# Editing a nanobody against a Solitalea methyltransferase

Target, a methyltransferase from Solitalea (possibly one domain of it): MNNSSAAFDYFSSNKLFDSLYSLKTQQLSGKHWTPMAVAQKASAFLAADPGSKILDIGSGVGKFCFIAANLFEKNVFCGIEQRKELINEAEKVKLILEIENVSFIHGDFTKLNFDHYQHFYFYNSFFENLVEDEDYLIDNNATNSGLYQHYTDELHKMLNGRPSGTKVATYQSDHYEIPVGYQLLESHFNKKLNFWLKK

Starting nanobody, numbered sequentially like the target: QVQLQESGGGLVQPGGSLRLSCAASGSILGILAMGWYRQDPGKGRELVALILDNGIANYAGSVKGRFTISRDNAKNTVYLEMSSLKPEDTAVYYCNAIILLPSSEVGAFWGQGTQVTVSS

The two are predicted to dock like this:
């Protein structure tokens, strides 16, 4: 299991946790990783069902997944991320922290089968980073708003297909991704973090 | 096909010093982290020191101030300078590396271990 002081120290603050990642990766991942307090609040909502599997859509370096998995050992947290460099950093941190209830998928979420997951988290900065990073886009100039809309529409469609009782936590979202069948239950951090339940 | 080779272990008197080395060889695109763990018989493995690719080093509380980890990126080698050694430092010391492979996979690799014995 996790060794004592080193693993505990990393979860004690954003600064300590973020020190697990290279400076280059921090610069590449953009400006907004999920803050620890947000991850703690969101994971408490999403992990209330014992044994449930939660998907972080656009997991980046895996910060939400690691914080959540450390708090909720009975749940499984999976991240999907298209940028290989961020997946490499997440896998490094997983190996350092020796956290077993986390896994990562290098891939496009629009091609993932959501049926294996009960609840969902996403941070809207993922879409902005993906659209703005020319290394991951083929036609950045002509289709930036088109690509953003494509990912938004696909997430909307995929969440609409989820069964009643599905929980979604969104951080800094414009709500366009959330189908009308979801009810807003709670808002936190000046309405930046929103909890949704499919009825 | 990654191999980690430790060296520098042995028998030393209390208060003495040792320098452990670990060289990584094989098909390596990058070394994301390197570190040292130790294990007493019948006990779990304990992190001793970890050095990240950004140069940040972390130490177990029991060795802080006595041990220094460093790495030579040109040689893919990590070092552990151990001073003021105590009988409780007696253990098998394992080198660990987190490596980006040519396949683009990230994996953890371990040395065979080197014995450090601190005894009169």
């Amino acid at each position: 299991m996790n060794n004592s002081s080193a693993a505990f120290d990393y979860f004690s603050s954003n600064k300590l946790f973020d020190s697990l990642y290279s400076l280059k990766t921090q610069q590449l991942s953009g400006k907004h990783w999920t803050p620890m307090a947000v991850a703690q609040k969101a994971s408490a909502f999403l992990a209330a069902d014992p044994g449930s599997k939660i998907l972080d859509i656009g997991s980046g370096v895996g910060k939400f997944c690691f914080i959540a998995a450390n708090l909720f050992e009975k749940n499984v947290f999976c991240g999907i991320e298209q940028r290989k460099e961020l997946i490499n950093e997440a896998e490094k941190v997983k190996l350092i922290l020796e956290i077993e209830n986390v896994s990562f998928i290098h891939g496009d979420f629009t091609k993932l089968n959501f049926d294996h997951y009960q609840h969902f988290y996403f941070y809207n900065s993922f879409f902005e980073n993906l659209v703005e990073d020319e290394d991951y886009l083929i036609d950045n100039n002509a289709t930036n708003s088109g690509l953003y809309q494509h990912y938004t529409d696909e997430l909307h469609k995929m969440l609409n297909g989820r069964p009643s009782g599905t929980k979604v936590a969104t951080y800094q979202s414009d709500h366009y991704e959330i189908p009308v069948g979801y009810q807003l239950l709670e808002s936190h951090f000046n309405k930046k973090l929103n909890f949704w339940l499919k009825k | 096909q990654v191999q980690l080779q430790e060296s520098g272990g042995g028998l030393v008197q209390p208060g003495g010093s040792l320098r452990l080395s670990c060289a990584a060889s094989g098909s390596i695109l990058g070394i994301l982290a390197m570190g040292w763990y130790r294990q007493d018989p019948g006990k779990g493995r304990e992190l001793v020191a970890l050095i990240l690719d950004n140069g940040i080093a972390n130490y177990a509380g029991s060795v802080k101030g006595r041990f220094t980890i460093s790495r030579d990126n040109a040689k893919n080698t990590v070092y552990l300078e151990m001073s003021s050694l105590k009988p409780e430092d007696t253990a098998v010391y394992y080198c660990n590396a987190i490596i980006l492979l040519p396949s683009s996979e990230v994996g953890a690799f371990w040395g065979q271990g080197t014995q450090v014995t601190v005894s009169s």

All structures and outcomes here were predicted by computer, with nothing measured in a lab.

## V106G

V106G made the modelled interaction far weaker. In the starting design, the first baseline, this CDR3 valine lay against the target's helical N88 and E91. The mutant had no reliable pose, perhaps because glycine offers no side chain and loosens the loop.

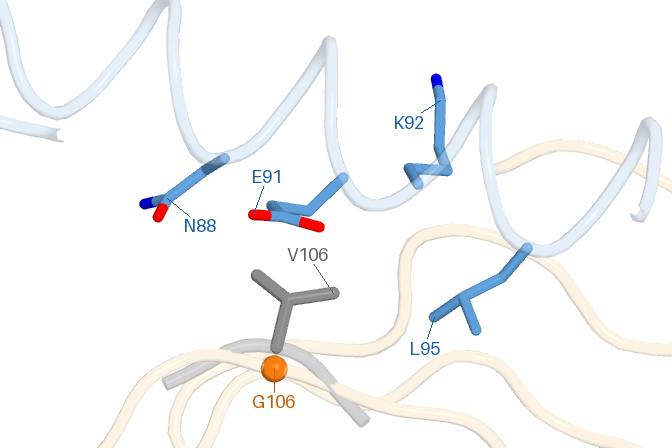
V106G overlaid on the baseline pose near target N88, E91, K92 and L95, with the old side chain gray, the new orange and target residues blue. Each close-up shows one of several predicted models, with close polar atoms joined by dashes; the description keeps to bonds found in a majority of the models.

## L50W and G107E

L50W with G107E ranked lower. In CDR2, L50 had touched target I96; tryptophan also reached target L20 and Y10, hydrogen bonding to the latter. However, the nanobody's L52 shifted from target L20 to K92, suggesting crowding. CDR3 position 107 only grazed target L95, before and after.

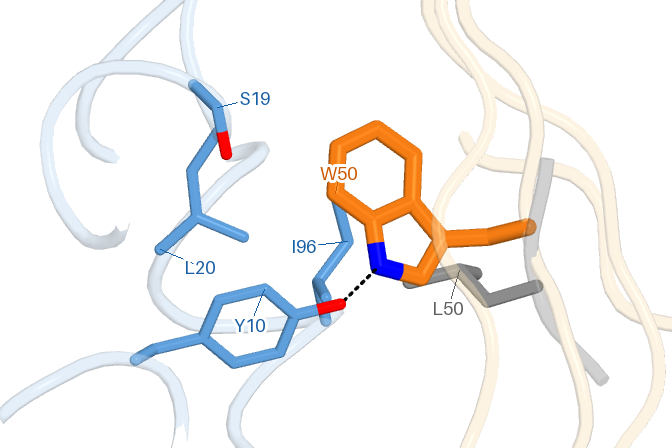
L50W beside target Y10, S19, L20 and I96.

## D53S

D53S was predicted to be harmless, but no help. The CDR2 aspartate had sat near the target's likewise negative E89. Serine removed that pairing and made no lasting contact, while nanobody I56 picked up target L23. The apparent repulsion probably cost little.

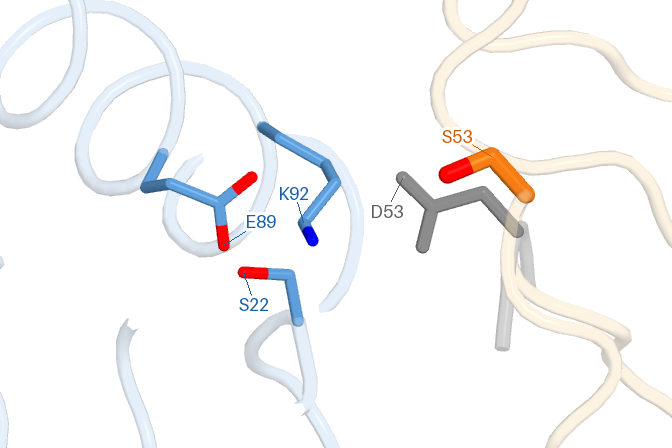
D53S near target S22, E89 and K92.

## L32E and V106M

The calculation strongly disfavored L32E with V106M, finding no dependable pose. L32 in CDR1 had rested on target K92, and V106 on target N88 and E91. Glutamate might have paired with the lysine, but leucine's nonpolar contact may have mattered more, or methionine may have fitted poorly.

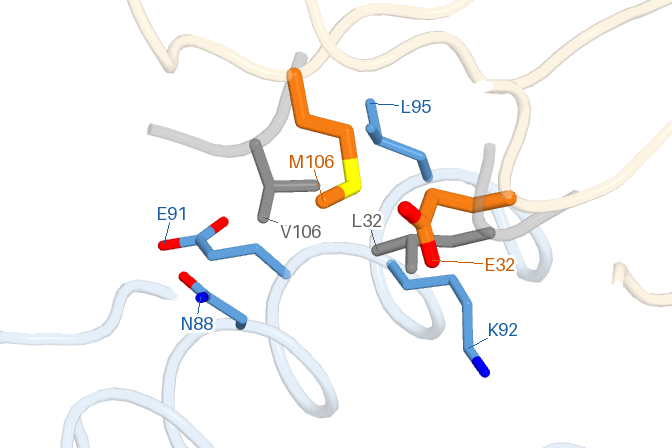
L32E and V106M with target N88, E91, K92 and L95.

## L52R

L52R was expected to reduce affinity sharply, and the model could not place the mutant with confidence. This CDR2 leucine had met the target's helical L20, a hydrophobic partner that probably could not accommodate a long, charged arginine.

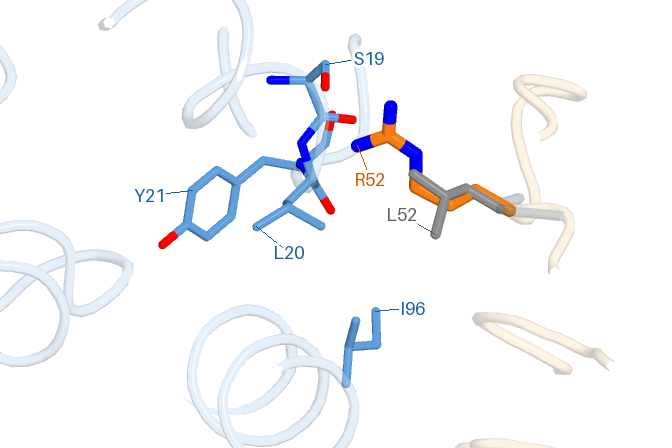
L52R overlaid on the baseline pose near target S19, L20, Y21 and I96.

## L50M and G107K

L50M with G107K ranked level with the baseline. Methionine, flexible and close to leucine in size, preserved the contact with target I96. Lysine at 107 merely brushed target L95, as glycine had, consistent with a peripheral position.

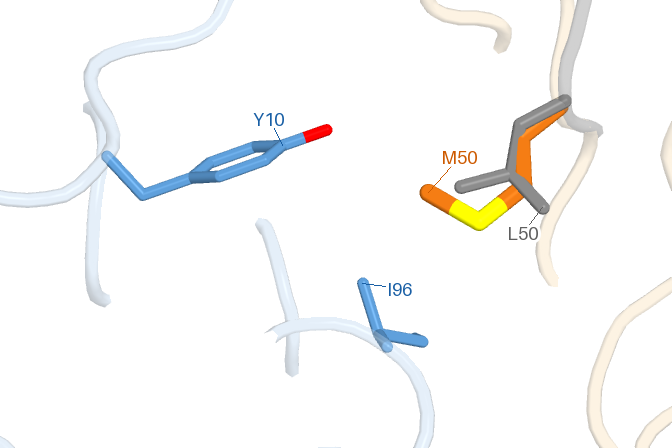
L50M beside target Y10 and I96.

## N58H and S104P

N58H and S104P together weakened the modelled interaction. In CDR2, N58 had leaned on and hydrogen bonded to the target's loop residue Y10. Histidine touched target F8, Y10 and S19 but lost that bond. In CDR3, proline kept serine's backbone hydrogen bond to target K84. The lost bond or a stiffer loop could have been responsible.

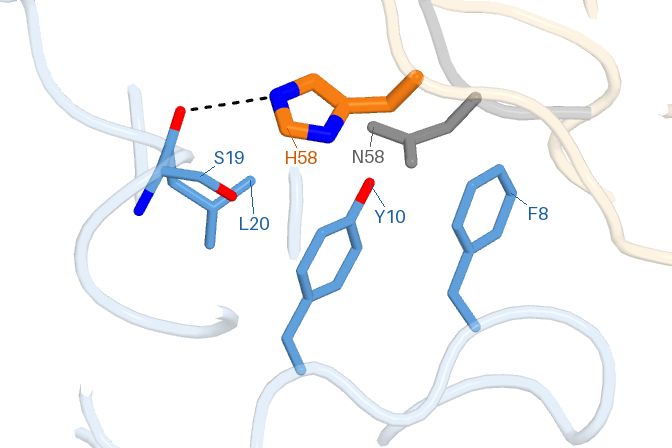
N58H among target F8, Y10, S19 and L20.

## L52V and V106I

L52V with V106I left predicted affinity about the same. Both swaps retained branched, hydrophobic side chains and their target partners: L20 for position 52, N88 and E91 for 106. Additional contacts, including nanobody A33 with target K92, brought no net gain.

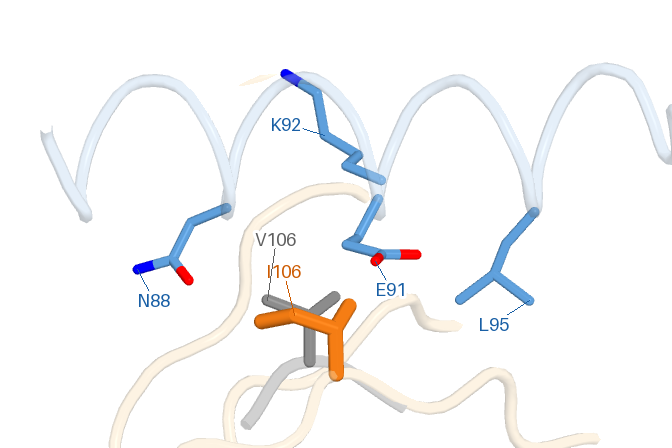
V106I against target N88, E91, K92 and L95.

## S104N

S104N was favored by the calculation and became the baseline. Serine had offered a backbone hydrogen bond to target K84. Asparagine kept it, settled against that lysine and hydrogen bonded to target N88, a helical turn away. The nanobody's E105 also gained a salt bridge to K84. The longer polar side chain plausibly anchored CDR3 more firmly.

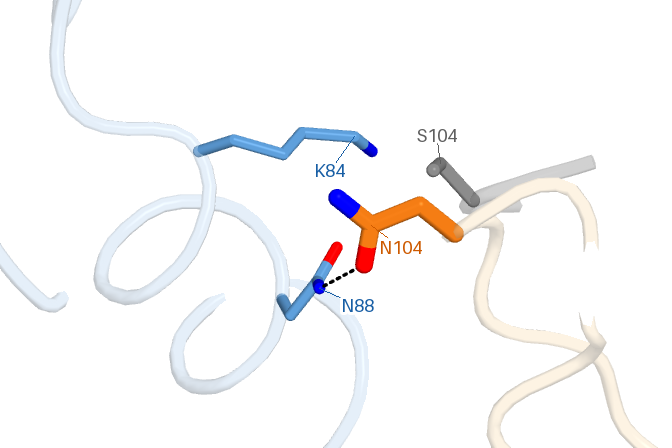
S104N with target K84 and N88.

## N54S and A108L

Combining N54S with A108L did not shift the ranking appreciably, and neither was kept. In CDR2, serine retained asparagine's contact with target L23 but lost its hydrogen bond to the backbone of target S19. In CDR3, leucine lay on target L95 just as alanine had, so its extra bulk found no new partner.

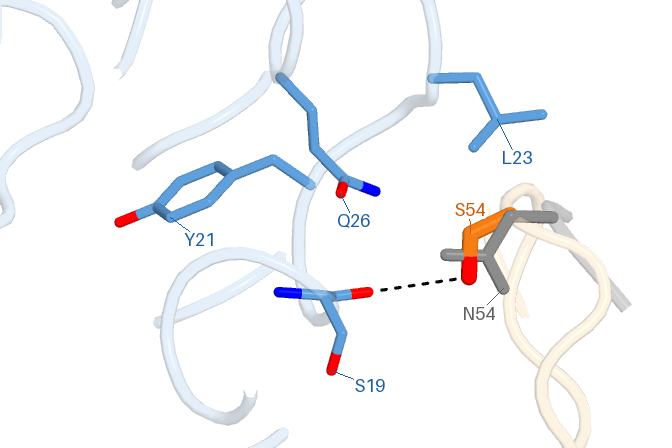
N54S near target S19, Y21, L23 and Q26.

## L52I and I56L

With L52I and I56L, the modelled interaction grew stronger, and both joined the baseline. These CDR2 positions kept their target partners, L20 for 52 and S19 for 56, so the contacts did not explain the gain. Leucine and isoleucine differ only in branching, and either swap may have refined the fit.

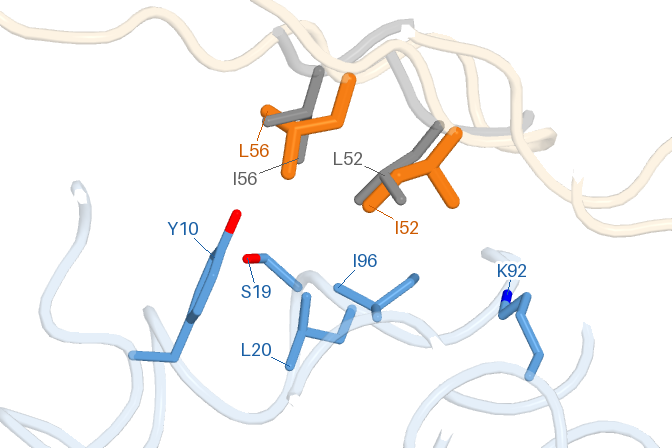
L52I and I56L with target Y10, S19, L20, K92 and I96.

## L56K and N58V

L56K with N58V was predicted to be very harmful. Lysine still touched target S19, but put a charge where leucine had been. Valine stayed against target Y10 while losing asparagine's hydrogen bond to it and the contact with target F8. This mutant alone could not separate the two effects.

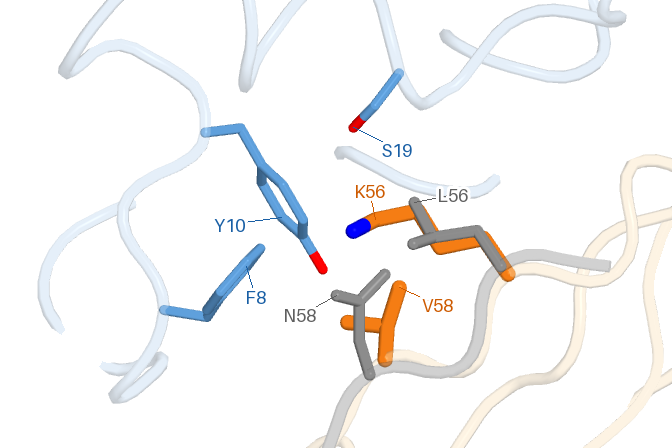
L56K and N58V beside target F8, Y10 and S19.

## Y59R and L100V

Y59R with L100V ranked far lower and yielded no trustworthy pose. Y59 in CDR2 had only skimmed target F8, and L100 in CDR3 target N88. Such marginal contacts did not account for the drop; either residue may have supported its own loop's shape.

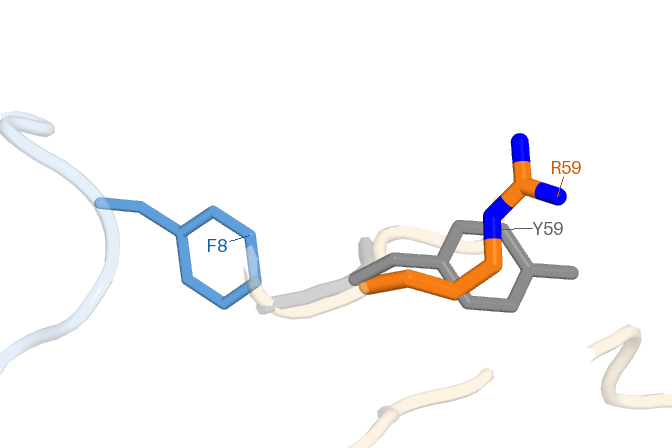
Y59R overlaid on the baseline pose near target F8.

## L50W

On its own, L50W was heavily disfavored by the calculation. Tryptophan again added target Y10 and L20 to leucine's contact with I96, but the nanobody's L47 and N58 both lost target F8. As in the earlier tryptophan mutant, the large ring appeared to displace its neighbors, so touching more residues did not mean fitting better.

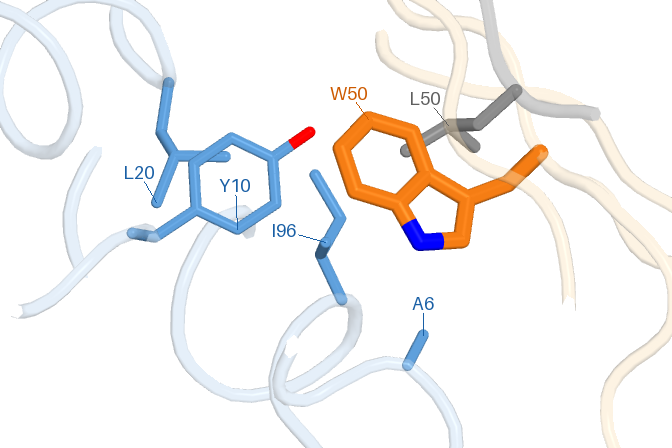
L50W among target A6, Y10, L20 and I96.

## N54S and N58V

N54S with N58V was expected to enhance affinity, and the pair entered the baseline. S54 kept a hydrogen bond to the backbone of target S19 but gave up asparagine's contacts with target Y21, S22 and L23. V58 lay against target F8 and Y10 without the hydrogen bond, and nanobody L47 lost F8.

These losses did not explain the gain, though nonpolar valine may suit the aromatic rings. Its presence here also made L56K the likelier cause of the earlier drop.

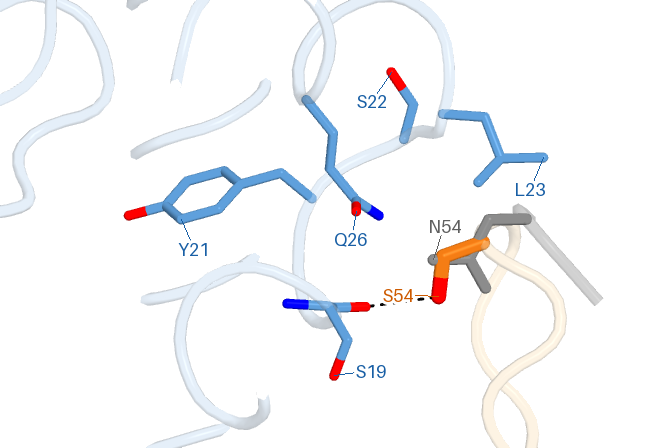
N54S near target S19, Y21, S22, L23 and Q26.

## A33V and I98E

The modelled interaction became much weaker with A33V and I98E, and no convincing pose emerged. I98 in CDR3 had nestled against target K92, L95 and I96, a largely nonpolar patch where burying glutamate would probably be costly. A33 in CDR1 had scarcely reached target I96, though a larger valine could also have contributed.

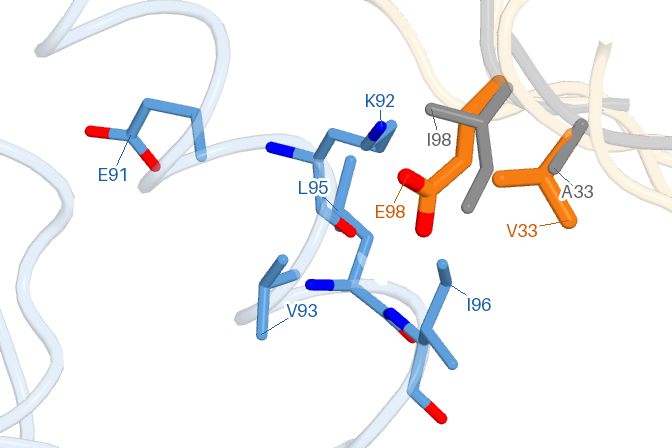
A33V and I98E overlaid on the baseline pose near target E91, K92, V93, L95 and I96.

## D53H and A108I

D53H with A108I was predicted to cut affinity severely, leaving the pose uncertain. In this baseline, D53 formed a salt bridge with target K92 while still lying near E89, and A108 touched target L95. Serine at 53 and leucine at 108 had been tolerated in earlier baselines, so histidine's bulk, the lost bridge or isoleucine's branching beside the backbone were all possible causes.

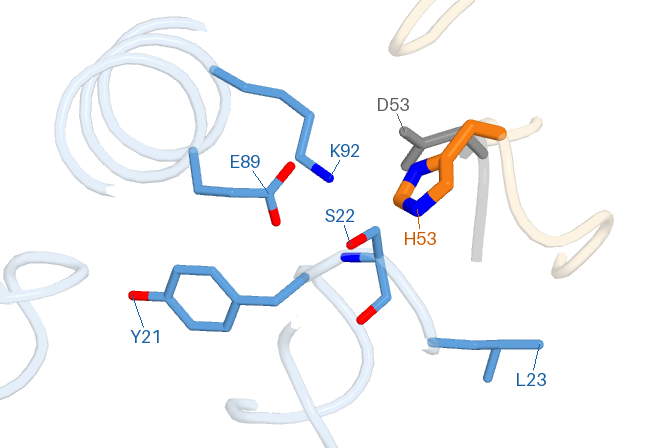
D53H overlaid on the baseline pose near target Y21, S22, L23, E89 and K92.

## The resulting design

The best design carried L52I, N54S, I56L, N58V and S104N. It ranked far higher than the start and had a confidently predicted interface.

Its sequence: QVQLQESGGGLVQPGGSLRLSCAASGSILGILAMGWYRQDPGKGRELVALIIDSGLAVYAGSVKGRFTISRDNAKNTVYLEMSSLKPEDTAVYYCNAIILLPSNEVGAFWGQGTQVTVSS

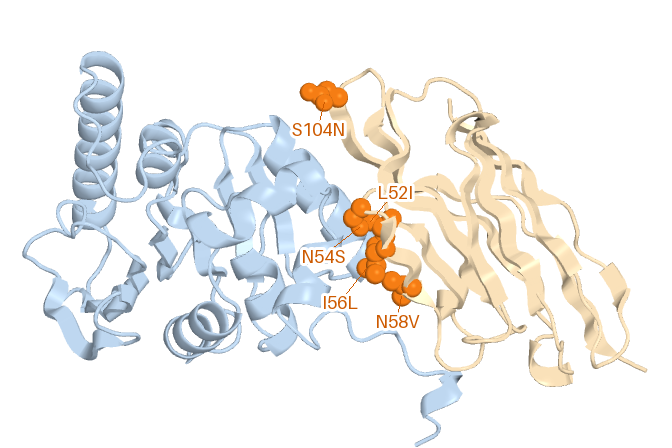
The whole final complex, with the target pale blue, the nanobody pale orange and side chains that differ from the start as orange spheres.

## What this target wants

The predictions favored moderately sized hydrophobic side chains on the target's helical surfaces: nanobody L32, L50 and I98 around target K92, L95 and I96, I52 on target L20 and I96, and L56 on target S19. Valine or isoleucine at 106 suited target N88 and E91, and alanine at 108 sufficed for target L95. Nanobody V58 against target F8 and Y10 was favored alongside a small, polar S54 bonded to the target's S19 backbone.

The clearest single gain in the calculations came from asparagine at 104, which engaged target K84 and N88 while nanobody E105 paired with K84. Nanobody D53 paired with target K92, although its value was never isolated in that setting.

The predictions argued against tryptophan at 50, arginine at 52 and glycine at 106. Less certainly, because the edits came in pairs, they disfavored charges at 32, 56 and 98, and the combinations N58H with S104P, Y59R with L100V, and D53H with A108I. Overall, they favored conservative changes of shape at nonpolar contacts over added bulk or charge.